# Minibinder variants against hydrolase phiM

The target was hydrolase phiM, from a fungal species.

Target sequence: MPGLRILCLHGQGSNTEIMKAQLGPITKLLKQNGVATFEWLEGTIPTEAGPGVSGVFEDEQSIREACEDLEDYLEENGPYDGILGFSQGSTLLAEFLCDFARRNPGNEPPCRCAIFMNGIPPYRMGDDEKPIIDYGLLEHFPSIPTLHVVGKKDFVYEYSTILQASTASAWATLIAHEKGHEISNDTRIVQKINSAFEQMSIRIALGC

Starting binder sequence: QNNIDMRPIKTGDDYLVVLLMDDGFIINYGNEKIERLDREEAIEKLEELREEGKISDEDYERVVKEVKETN

The two are predicted to dock like this:
């Protein structure tokens, strides 16, 4: 029984091995239940992590290059039903889907659902080096089902909830856990994630 | 926790976001800082934005109604 085929995007200073470990309980349960399978894209986020939390996407050229790499990867290895981003991987995912929709009005999105784990929205750096959320870009987010998993003690918590609100153009689910900037291994949270993937499958099958 | 059924509202060249959280609201306008406010503070912030001409009377009335009606 085929489940959703999901491509995963890791965060800054991370790699696929780290992300596999972080998602282990989730991927194990969803695979066992036939709900989803997961594949991993290495290197879409610059591997040279800047110091501090503000340095990852200061360079618009780097984000543009990562979006081009993602598009090429999807052409070569797709189709994928969904794309999952953790942290800065969510920034790339949102940027990619919005930019694609803007450039290709009327075309089907490159995937049929999106999953944001501890997500950070697209942003631009202001004159005082303060990040400014790119709401104008987010207006273009496609009408596909979304899942947002957020940590209530995460330093990006408010950003994650704004990302959820900015991408809720279709069926959307928000799952909050009680920890910080991490993927939860709590059995209840993992089971809620499984149920959300089942709902996304139904919505994709029905075309909504 | 589910947000209020409000997507970001375009206000001229800027955007207003108002979200229901566990014990209050998140408000972000344009390039201002993201604030976490209780219900009374959120209404005061929205009034300030209206008085400063940053949001329209229509947007103010609609958003304040939503803020007052959340449980």
């Amino acid at each position: 029984m085929p489940g959703l085929r999901i491509l995963c995007l890791h965060g800054q200073g991370s790699n696929t091995e780290i992300m596999k470990a972080q998602l282990g309980p989730i991927t194990k349960l969803l695979k066992q239940n036939g709900v989803a399978t997961f594949e991993w894209l290495e290197g879409t986020i610059p591997t040279e992590a800047g110091p501090g939390v503000s340095g990852v996407f200061e360079d618009e050229q780097s984000i543009r290059e990562a979006c081009e790499d993602l598009e090429d990867y999807l052409e070569e290895n797709g189709p994928y039903d969904g794309i999952l981003g953790f942290s800065q991987g969510s920034t790339l995912l949102a940027e990619f889907l919005c930019d694609f929709a803007r450039r290709n009005p009327g075309n089907e999105p490159p995937c049929r659902c999106a999953i944001f784990m501890n997500g950070i929205p697209p942003y631009r750096m202001g004159d005082d080096e303060k990040p400014i959320i790119d709401y104008g870009l987010l207006e273009h987010f496609p009408s596909i089902p979304t899942l947002h998993v957020v940590g209530k003690k995460d330093f990006v918590y408010e950003y994650s909830t704004i990302l959820q609100a900015s991408t809720a153009s279709a069926w959307a689910t928000l799952i909050a856990h009680e920890k910080g900037h991490e993927i939860s291994n709590d059995t209840r949270i993992v089971q809620k994630i499984n149920s959300a993937f089942e709902q996304m499958s139904i919505r994709i099958a029905l075309g909504c | 926790q589910n947000n209020i059924d409000m997507r970001p509202i375009k206000t001229g060249d800027d955007y207003l976001v108002v979200l229901l959280m566990d014990d209050g609201f998140i408000i972000n306008y344009g390039n201002e800082k993201i604030e976490r406010l209780d219900r009374e503070e959120a209404i005061e912030k929205l009034e300030e934005l209206r008085e400063e001409g940053k949001i329209s009377d229509e947007d103010y009335e609609r958003v304040v109604k939503e803020v007052k009606e959340t449980n």

All structures and effects on binding described here were predicted by computation, and none was measured.

## The first two binder strands

The Tyr15Pro mutant had far weaker predicted binding than the starting design, which remained the baseline. On the binder's second strand, Tyr15 had rested against target Tyr135, Gly136 and Glu139 and hydrogen-bonded to Glu139. With proline, the binder could not be placed reliably. Proline lacks tyrosine's aromatic ring and hydroxyl, and it fits poorly in most strands, so both contacts and fold may have suffered.

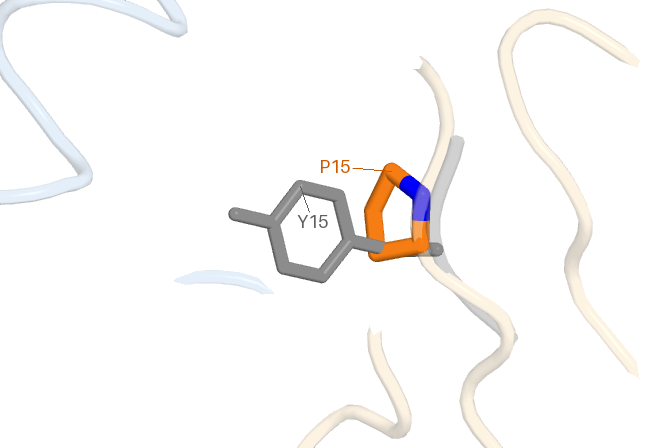
Tyr15Pro, with the old binder laid onto the new pose, the old side chain gray and the new one orange; target residues, blue in close-ups, were too distant to draw. The close-ups each come from a single predicted structure, whose polar contacts are dashed; the text counts only contacts that most of the models share.

Pairing Pro8Leu with Glu32Tyr made the modelled interface deteriorate sharply. Pro8, on the first strand, had sat against target Tyr135 and Ser166, while the binder's loop residue Glu32 had no lasting target contact. The mutant had no dependable pose, and this pair alone could not show which mutation was responsible.

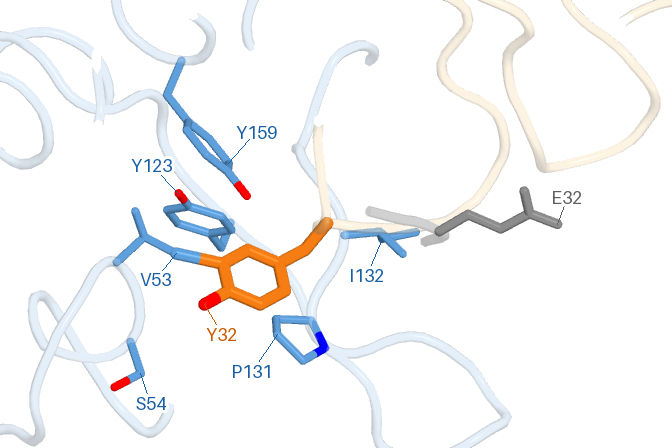
Glu32Tyr, with the old binder overlaid on the new pose, near target residues including Pro131, Ile132 and Tyr159.

## Around target Glu158 and Tyr135

Ile26Asn strengthened predicted binding and became part of the baseline. On the third strand, isoleucine had packed against target Glu158 and Ile162, whereas asparagine hydrogen-bonded to Glu158. A small amide can donate a hydrogen bond to a carboxylate, which plausibly helped in this setting.

The binder also shifted. Its Leu19 and Met21 reached target Glu158, and its Asp22 packed against target Lys152. In exchange, it gave up contacts with target Gly136 and Ala165 and the hydrogen bond from its Asn28 to target Tyr135. The gain may therefore have reflected the whole rearrangement.

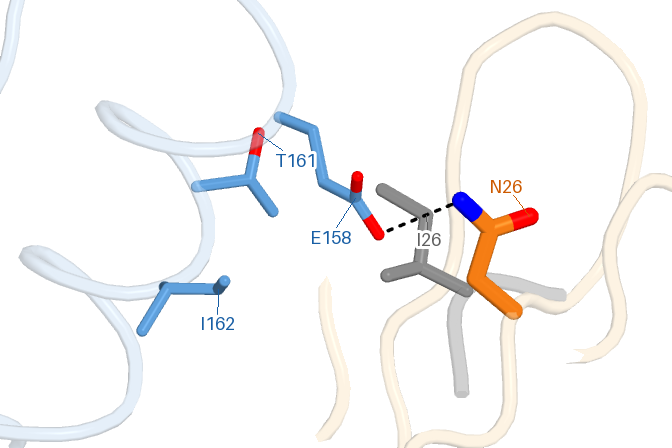
Ile26Asn beside target Glu158, Thr161 and Ile162.

With Arg7Tyr, predicted binding was much weaker. Arg7, on the first strand, had hydrogen-bonded to the backbone of target Phe141 and Ala168 and lain against Ser166 and Thr167. The mutant found no reliable placement, perhaps because a rigid, bulky ring could not fit where the flexible arginine had.

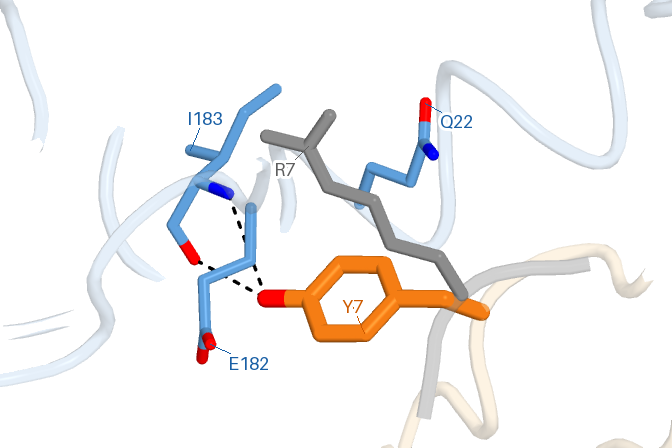
Arg7Tyr, with the old binder overlaid on the new pose, near target Gln22, Glu182 and Ile183.

Glu35Asn left predicted binding about the same and was not kept. On the fourth strand, Glu35 had held its negative charge near that of target Glu158, which the neutral asparagine only grazed. The binder's first three residues gained contacts with target Trp171, Thr173 and Gln164, while its Asn28 lost a hydrogen bond to Glu158. Removing an apparent repulsion thus brought no net benefit.

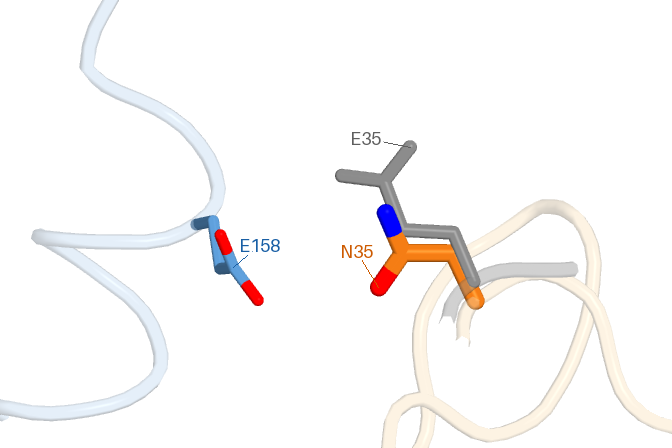
Glu35Asn beside target Glu158.

Pro8Leu alone caused a severe deterioration of the modelled interface. Proline's packing against target Tyr135 and Ser166 gave way to an uncertain pose. Leucine was therefore damaging even without Glu32Tyr, possibly because its branched side chain fitted the site poorly.

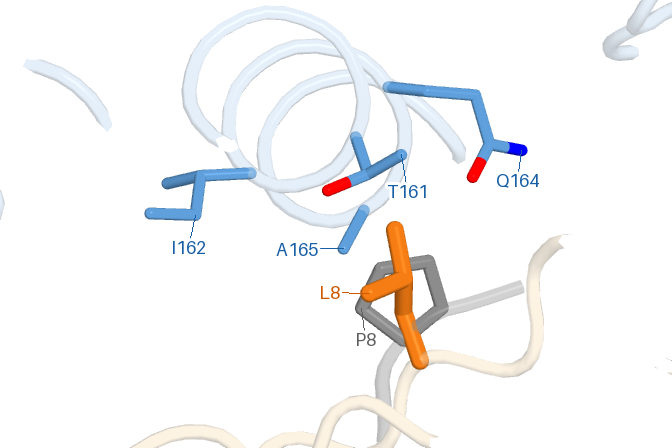
Pro8Leu, with the old binder overlaid on the new pose, near target Thr161, Ile162, Gln164 and Ala165.

The Pro8Arg mutant also had far weaker predicted binding. No dependable arrangement replaced proline's contacts with target Tyr135 and Ser166. Although the acidic target residue Glu139 lay nearby, adding a positive charge was evidently not enough in this baseline.

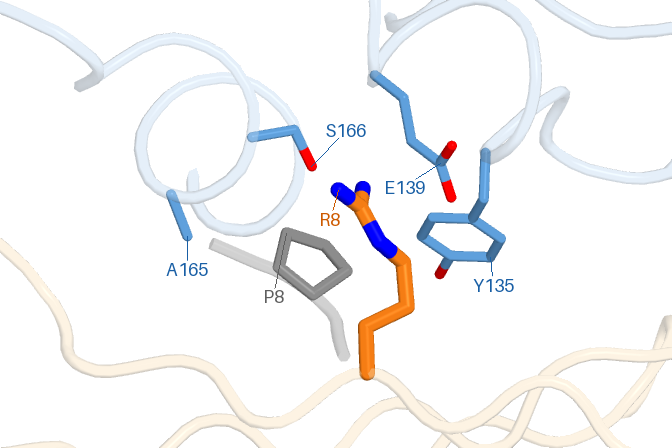
Pro8Arg among target Tyr135, Glu139, Ala165 and Ser166.

Tyr15Leu greatly weakened predicted binding. Tyrosine had packed against target Tyr135 and Glu139 and hydrogen-bonded to the latter, whereas the leucine mutant had no settled position. Since leucine generally suits strands, this result and Tyr15Pro together suggested that tyrosine's ring or hydroxyl mattered, beyond the need for a regular backbone.

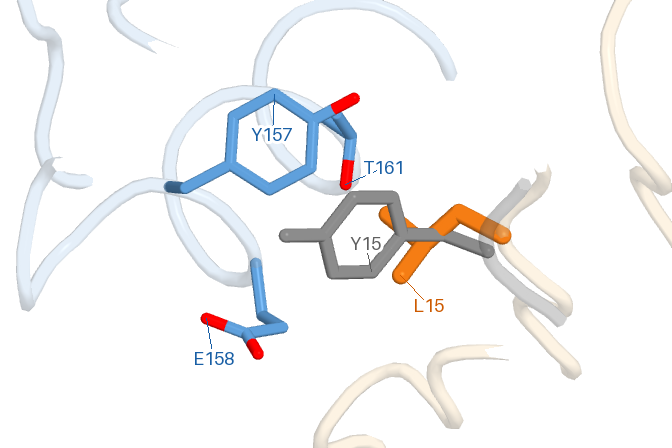
Tyr15Leu, with the old binder overlaid on the new pose, near target Tyr157, Glu158 and Thr161.

## Along the target helix from Tyr157 to Ser166

Ile34Pro improved the modelled interface and joined Asn26 in the baseline. The binder's loop residue Ile34 had touched this helix in the starting design but no longer did so steadily. Proline packed against target Tyr159 and Ile162. Its ring restricts the backbone and may have held the loop in a shape suited to that hydrophobic patch.

As the pose moved, binder Tyr15, Val17 and Leu19 gained contacts with target Gly136, Ile162 and Ala165, respectively. The packing of binder Leu19 and Met21 against target Glu158 disappeared, as did that of binder Asp22 against target Lys152.

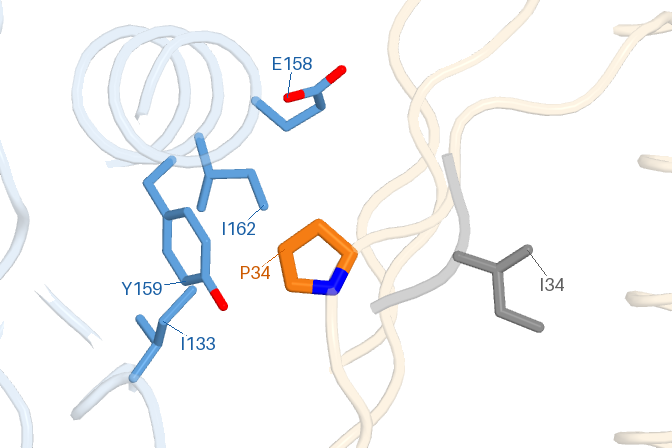
Ile34Pro, with the old binder overlaid on the new pose, near target Ile133, Glu158, Tyr159 and Ile162.

After Asn26Lys, predicted binding was far weaker. Asn26 had nestled against target Glu158, hydrogen-bonding to its backbone and to Thr161. Lysine offered a charge complementary to Glu158, yet no reliable complex emerged. Its long side chain probably could not reproduce those close contacts.

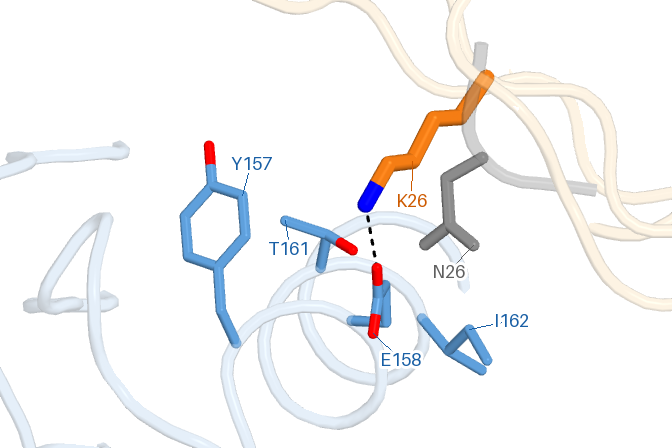
Asn26Lys beside target Tyr157, Glu158, Thr161 and Ile162.

When Met6Tyr was combined with Asn26Tyr, the modelled interface deteriorated greatly. Met6, on the first strand, had only brushed target Ala165, while Asn26 had supplied the hydrogen bonds to target Glu158 and Thr161. The mutant's placement was uncertain. Either new ring might have crowded the helix, but their effects could not be separated.

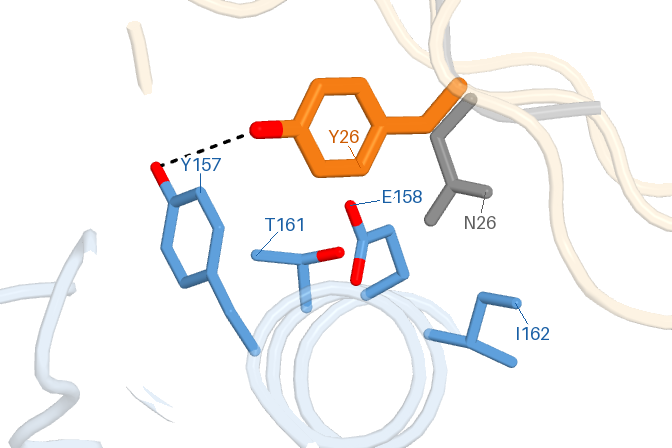
Asn26Tyr beside target Tyr157, Glu158, Thr161 and Ile162.

Met6Ile made predicted binding much weaker. Methionine's light touch on target Ala165 vanished, and binder Val17 lost target Ile162, although binder Asn3 gained target Leu174 and binder Ile4 and Arg7 reached Ala165. These contacts did not explain so large a loss.

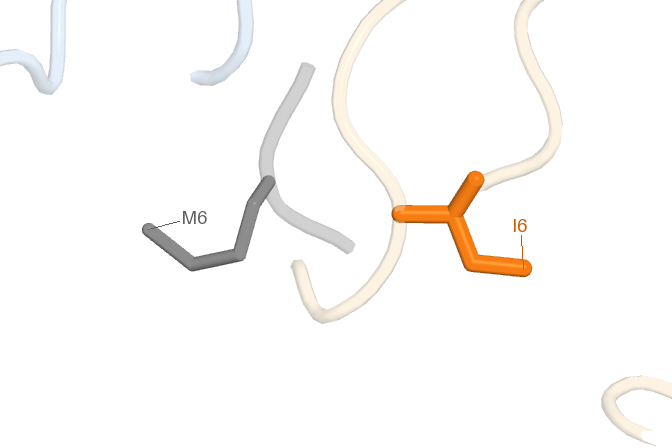
Met6Ile, with the old binder overlaid on the new pose and no target residue near enough to draw.

The double mutant carrying Arg7Lys and Tyr15Lys showed a steep deterioration of the modelled interface. In this baseline, Arg7 had merely skimmed target Ala165, Ala168 and Ser169, while Tyr15 had covered target Tyr135, Gly136 and Glu139 and hydrogen-bonded to Glu139. The mutant could not be positioned with confidence. Losing tyrosine was a plausible cause, given its earlier replacements, but Lys7 may have contributed.

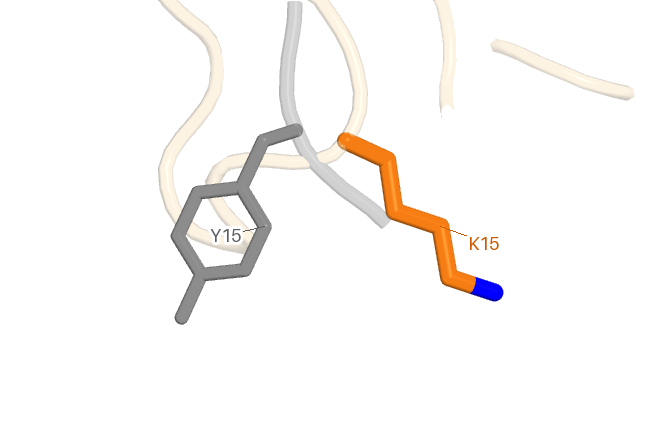
Tyr15Lys, with the old binder overlaid on the new pose and no target residue near enough to draw.

With Pro34Phe, predicted binding was essentially unchanged, so proline stayed. Phenylalanine made no steady target contact in place of proline's packing against Tyr159 and Ile162. The binder shifted, losing second-strand contacts while its Gln1 and Asn3 hydrogen-bonded to the target backbone at Leu174 and Thr161. Those gains may have offset the losses.

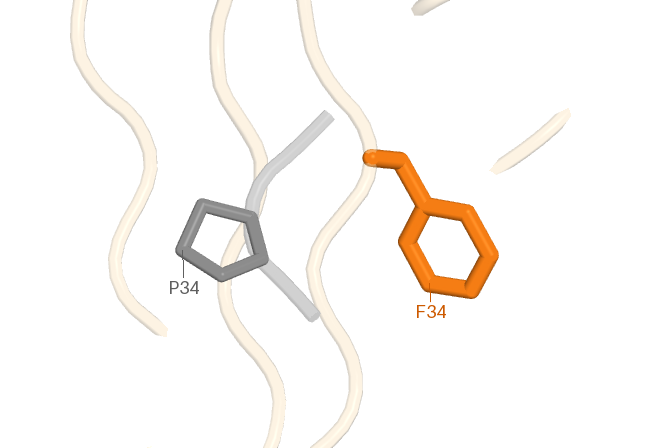
Pro34Phe, with the old binder overlaid on the new pose and no target residue near enough to draw.

Asp5Lys together with Asn26Ile weakened predicted binding. The binder's loop residue Asp5 had lacked a steady partner, and lysine hydrogen-bonded to the backbone of target Ala168. Ile26 traded asparagine's hydrogen bonds for packing against target Glu158, Thr161 and Ile162. Elsewhere, binder Pro8 lost target Ser166, and binder Tyr15 lost both target Gly136 and its hydrogen bond to Glu139. Neither mutation could be blamed alone.

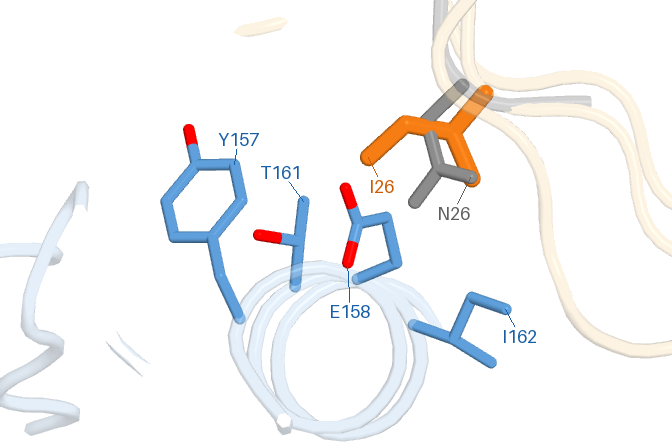
Asn26Ile beside target Tyr157, Glu158, Thr161 and Ile162.

Arg36Thr led to far weaker predicted binding. From the fourth strand, Arg36 had leaned on target Tyr157 and formed a salt bridge with Glu158. The mutant had no trustworthy pose. Threonine is short and neutral, so it probably lacked both the reach and the charge for this end of the helix.

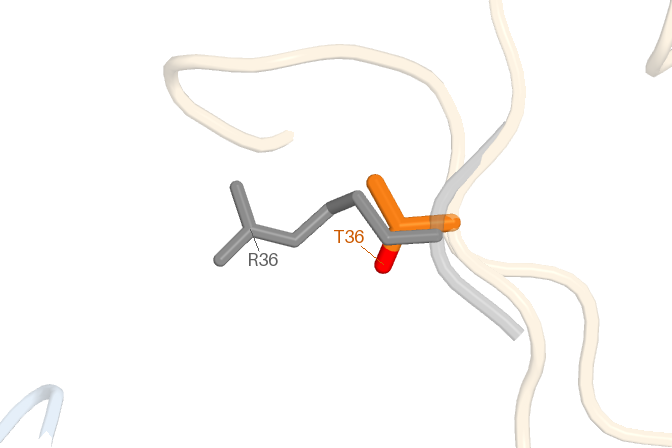
Arg36Thr, with the old binder overlaid on the new pose and no target residue near enough to draw.

## The binder's N-terminal segment and third strand

With Asn3Ser and Asn26Ile, the modelled interface deteriorated. Neither residue at binder loop position 3 contacted the target steadily, and Ile26 again replaced hydrogen bonds with packing. Binder Gln1 and Ile4 gained target Ala172 and Gln164, while binder Val17 and Met21 lost target Ile162 and Tyr157. Two setbacks sharing Ile26 suggested a preference for asparagine in this baseline, though neither isolated it.

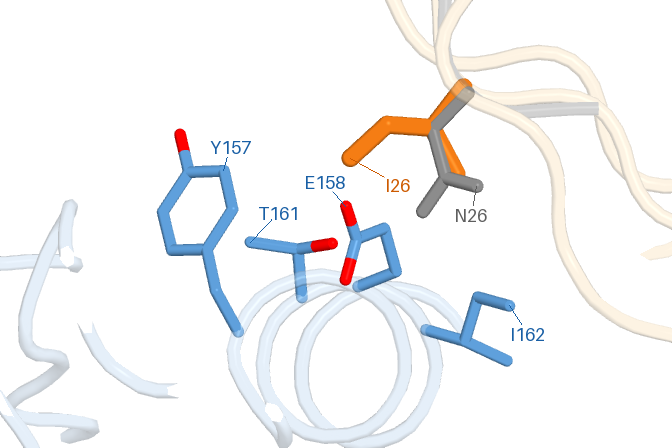
Asn26Ile with target Tyr157, Glu158, Thr161 and Ile162.

Arg7Ile made little difference to predicted binding and was not carried forward. Arginine's faint contacts with target Ala165, Ala168 and Ser169 disappeared, and isoleucine found no steady partner. In the shifted pose, binder Pro8 left target Tyr135 and Ser166, while binder Gln1 met target Trp171 and binder Asn2 hydrogen-bonded to target Gln164 and Ala172. Arginine thus seemed dispensable here, perhaps because the N-terminus compensated.

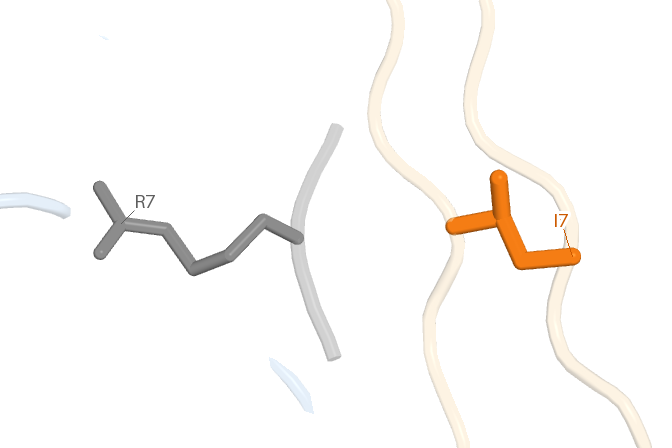
Arg7Ile, with the old binder overlaid on the new pose and no target residue near enough to draw.

Pro8Lys combined with Asn26Ile gave stronger predicted binding, and both entered the baseline. Where proline had touched target Tyr135 and Ser166, Lys8 packed against Tyr135 and Glu139 and formed a salt bridge with Glu139. Ile26 exchanged hydrogen bonds for packing against target Glu158, Thr161 and Ile162. As the pose shifted, binder Gln1, Met6 and Asn31 gained target Trp171, Ala165 and Asp128, respectively, and binder Tyr15 let go of target Gly136 and Glu139.

Lysine's hydrocarbon stem and charged tip plausibly suited an aromatic residue next to an acidic one. However, Lys8 was never tested alone, so the gain belonged to the pair. The contrast with Pro8Arg could have reflected side-chain shape or the different residues at binder positions 26 and 34.

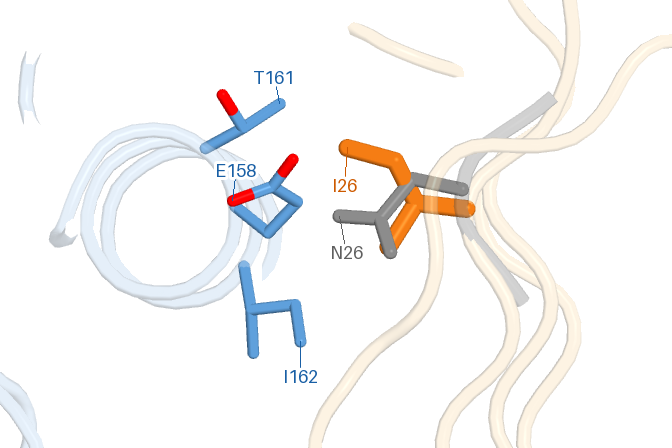
Asn26Ile beside target Glu158, Thr161 and Ile162.

## The whole interface

This mutant was the best overall, with a confidently modelled interface and far stronger predicted binding than the start. Because position 26 had returned to isoleucine, it differed from the start only by Pro8Lys and Ile34Pro.

Final binder sequence: QNNIDMRKIKTGDDYLVVLLMDDGFIINYGNEKPERLDREEAIEKLEELREEGKISDEDYERVVKEVKETN

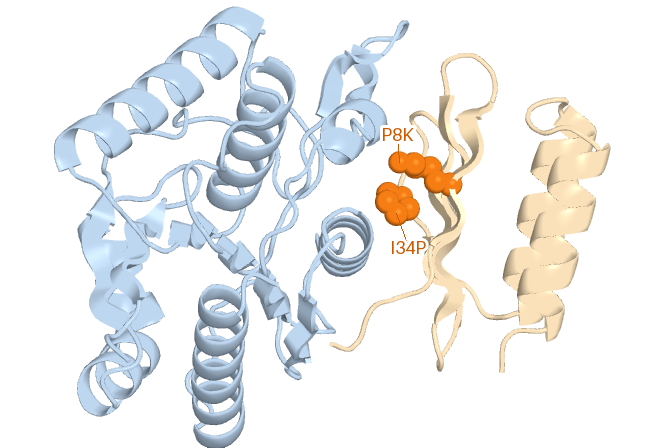
The whole final complex, with the target pale blue, the binder pale orange and the side chains changed by Pro8Lys and Ile34Pro as orange spheres.

The predictions favored hydrophobic packing along the target helix bearing Tyr159, Thr161, Ile162 and Ala165, supplied by binder Met6, Leu19, Met21, Ile26 and Pro34. Position 34 also tolerated phenylalanine in a different pose. Position 26 appeared to need a compact side chain, with asparagine favored alongside Pro8 and isoleucine working alongside Lys8. Near target Tyr157 and Glu158, the long, positive binder Arg36 was preferred to threonine.

Around target Tyr135, the favored arrangement used the binder's aromatic Tyr15, small hydrophobic Val17 and hydrogen-bonding Asn28, with Lys8 reaching target Glu139. At the edges, binder Asn31 hydrogen-bonded to target Asp128, and the backbone of binder Gln1 paired with that of target Ala172. Of all these binder positions, 1, 17, 19, 21, 28 and 31 were never varied, so their roles rested on modelled contacts alone.

In the baselines tested, the predictions favored avoiding proline or leucine at binder position 15, leucine or arginine at 8, isoleucine at 6, tyrosine at 7, lysine at 26 and threonine at 36. They rewarded a complementary charge only where the side chain carrying it also appeared to fit.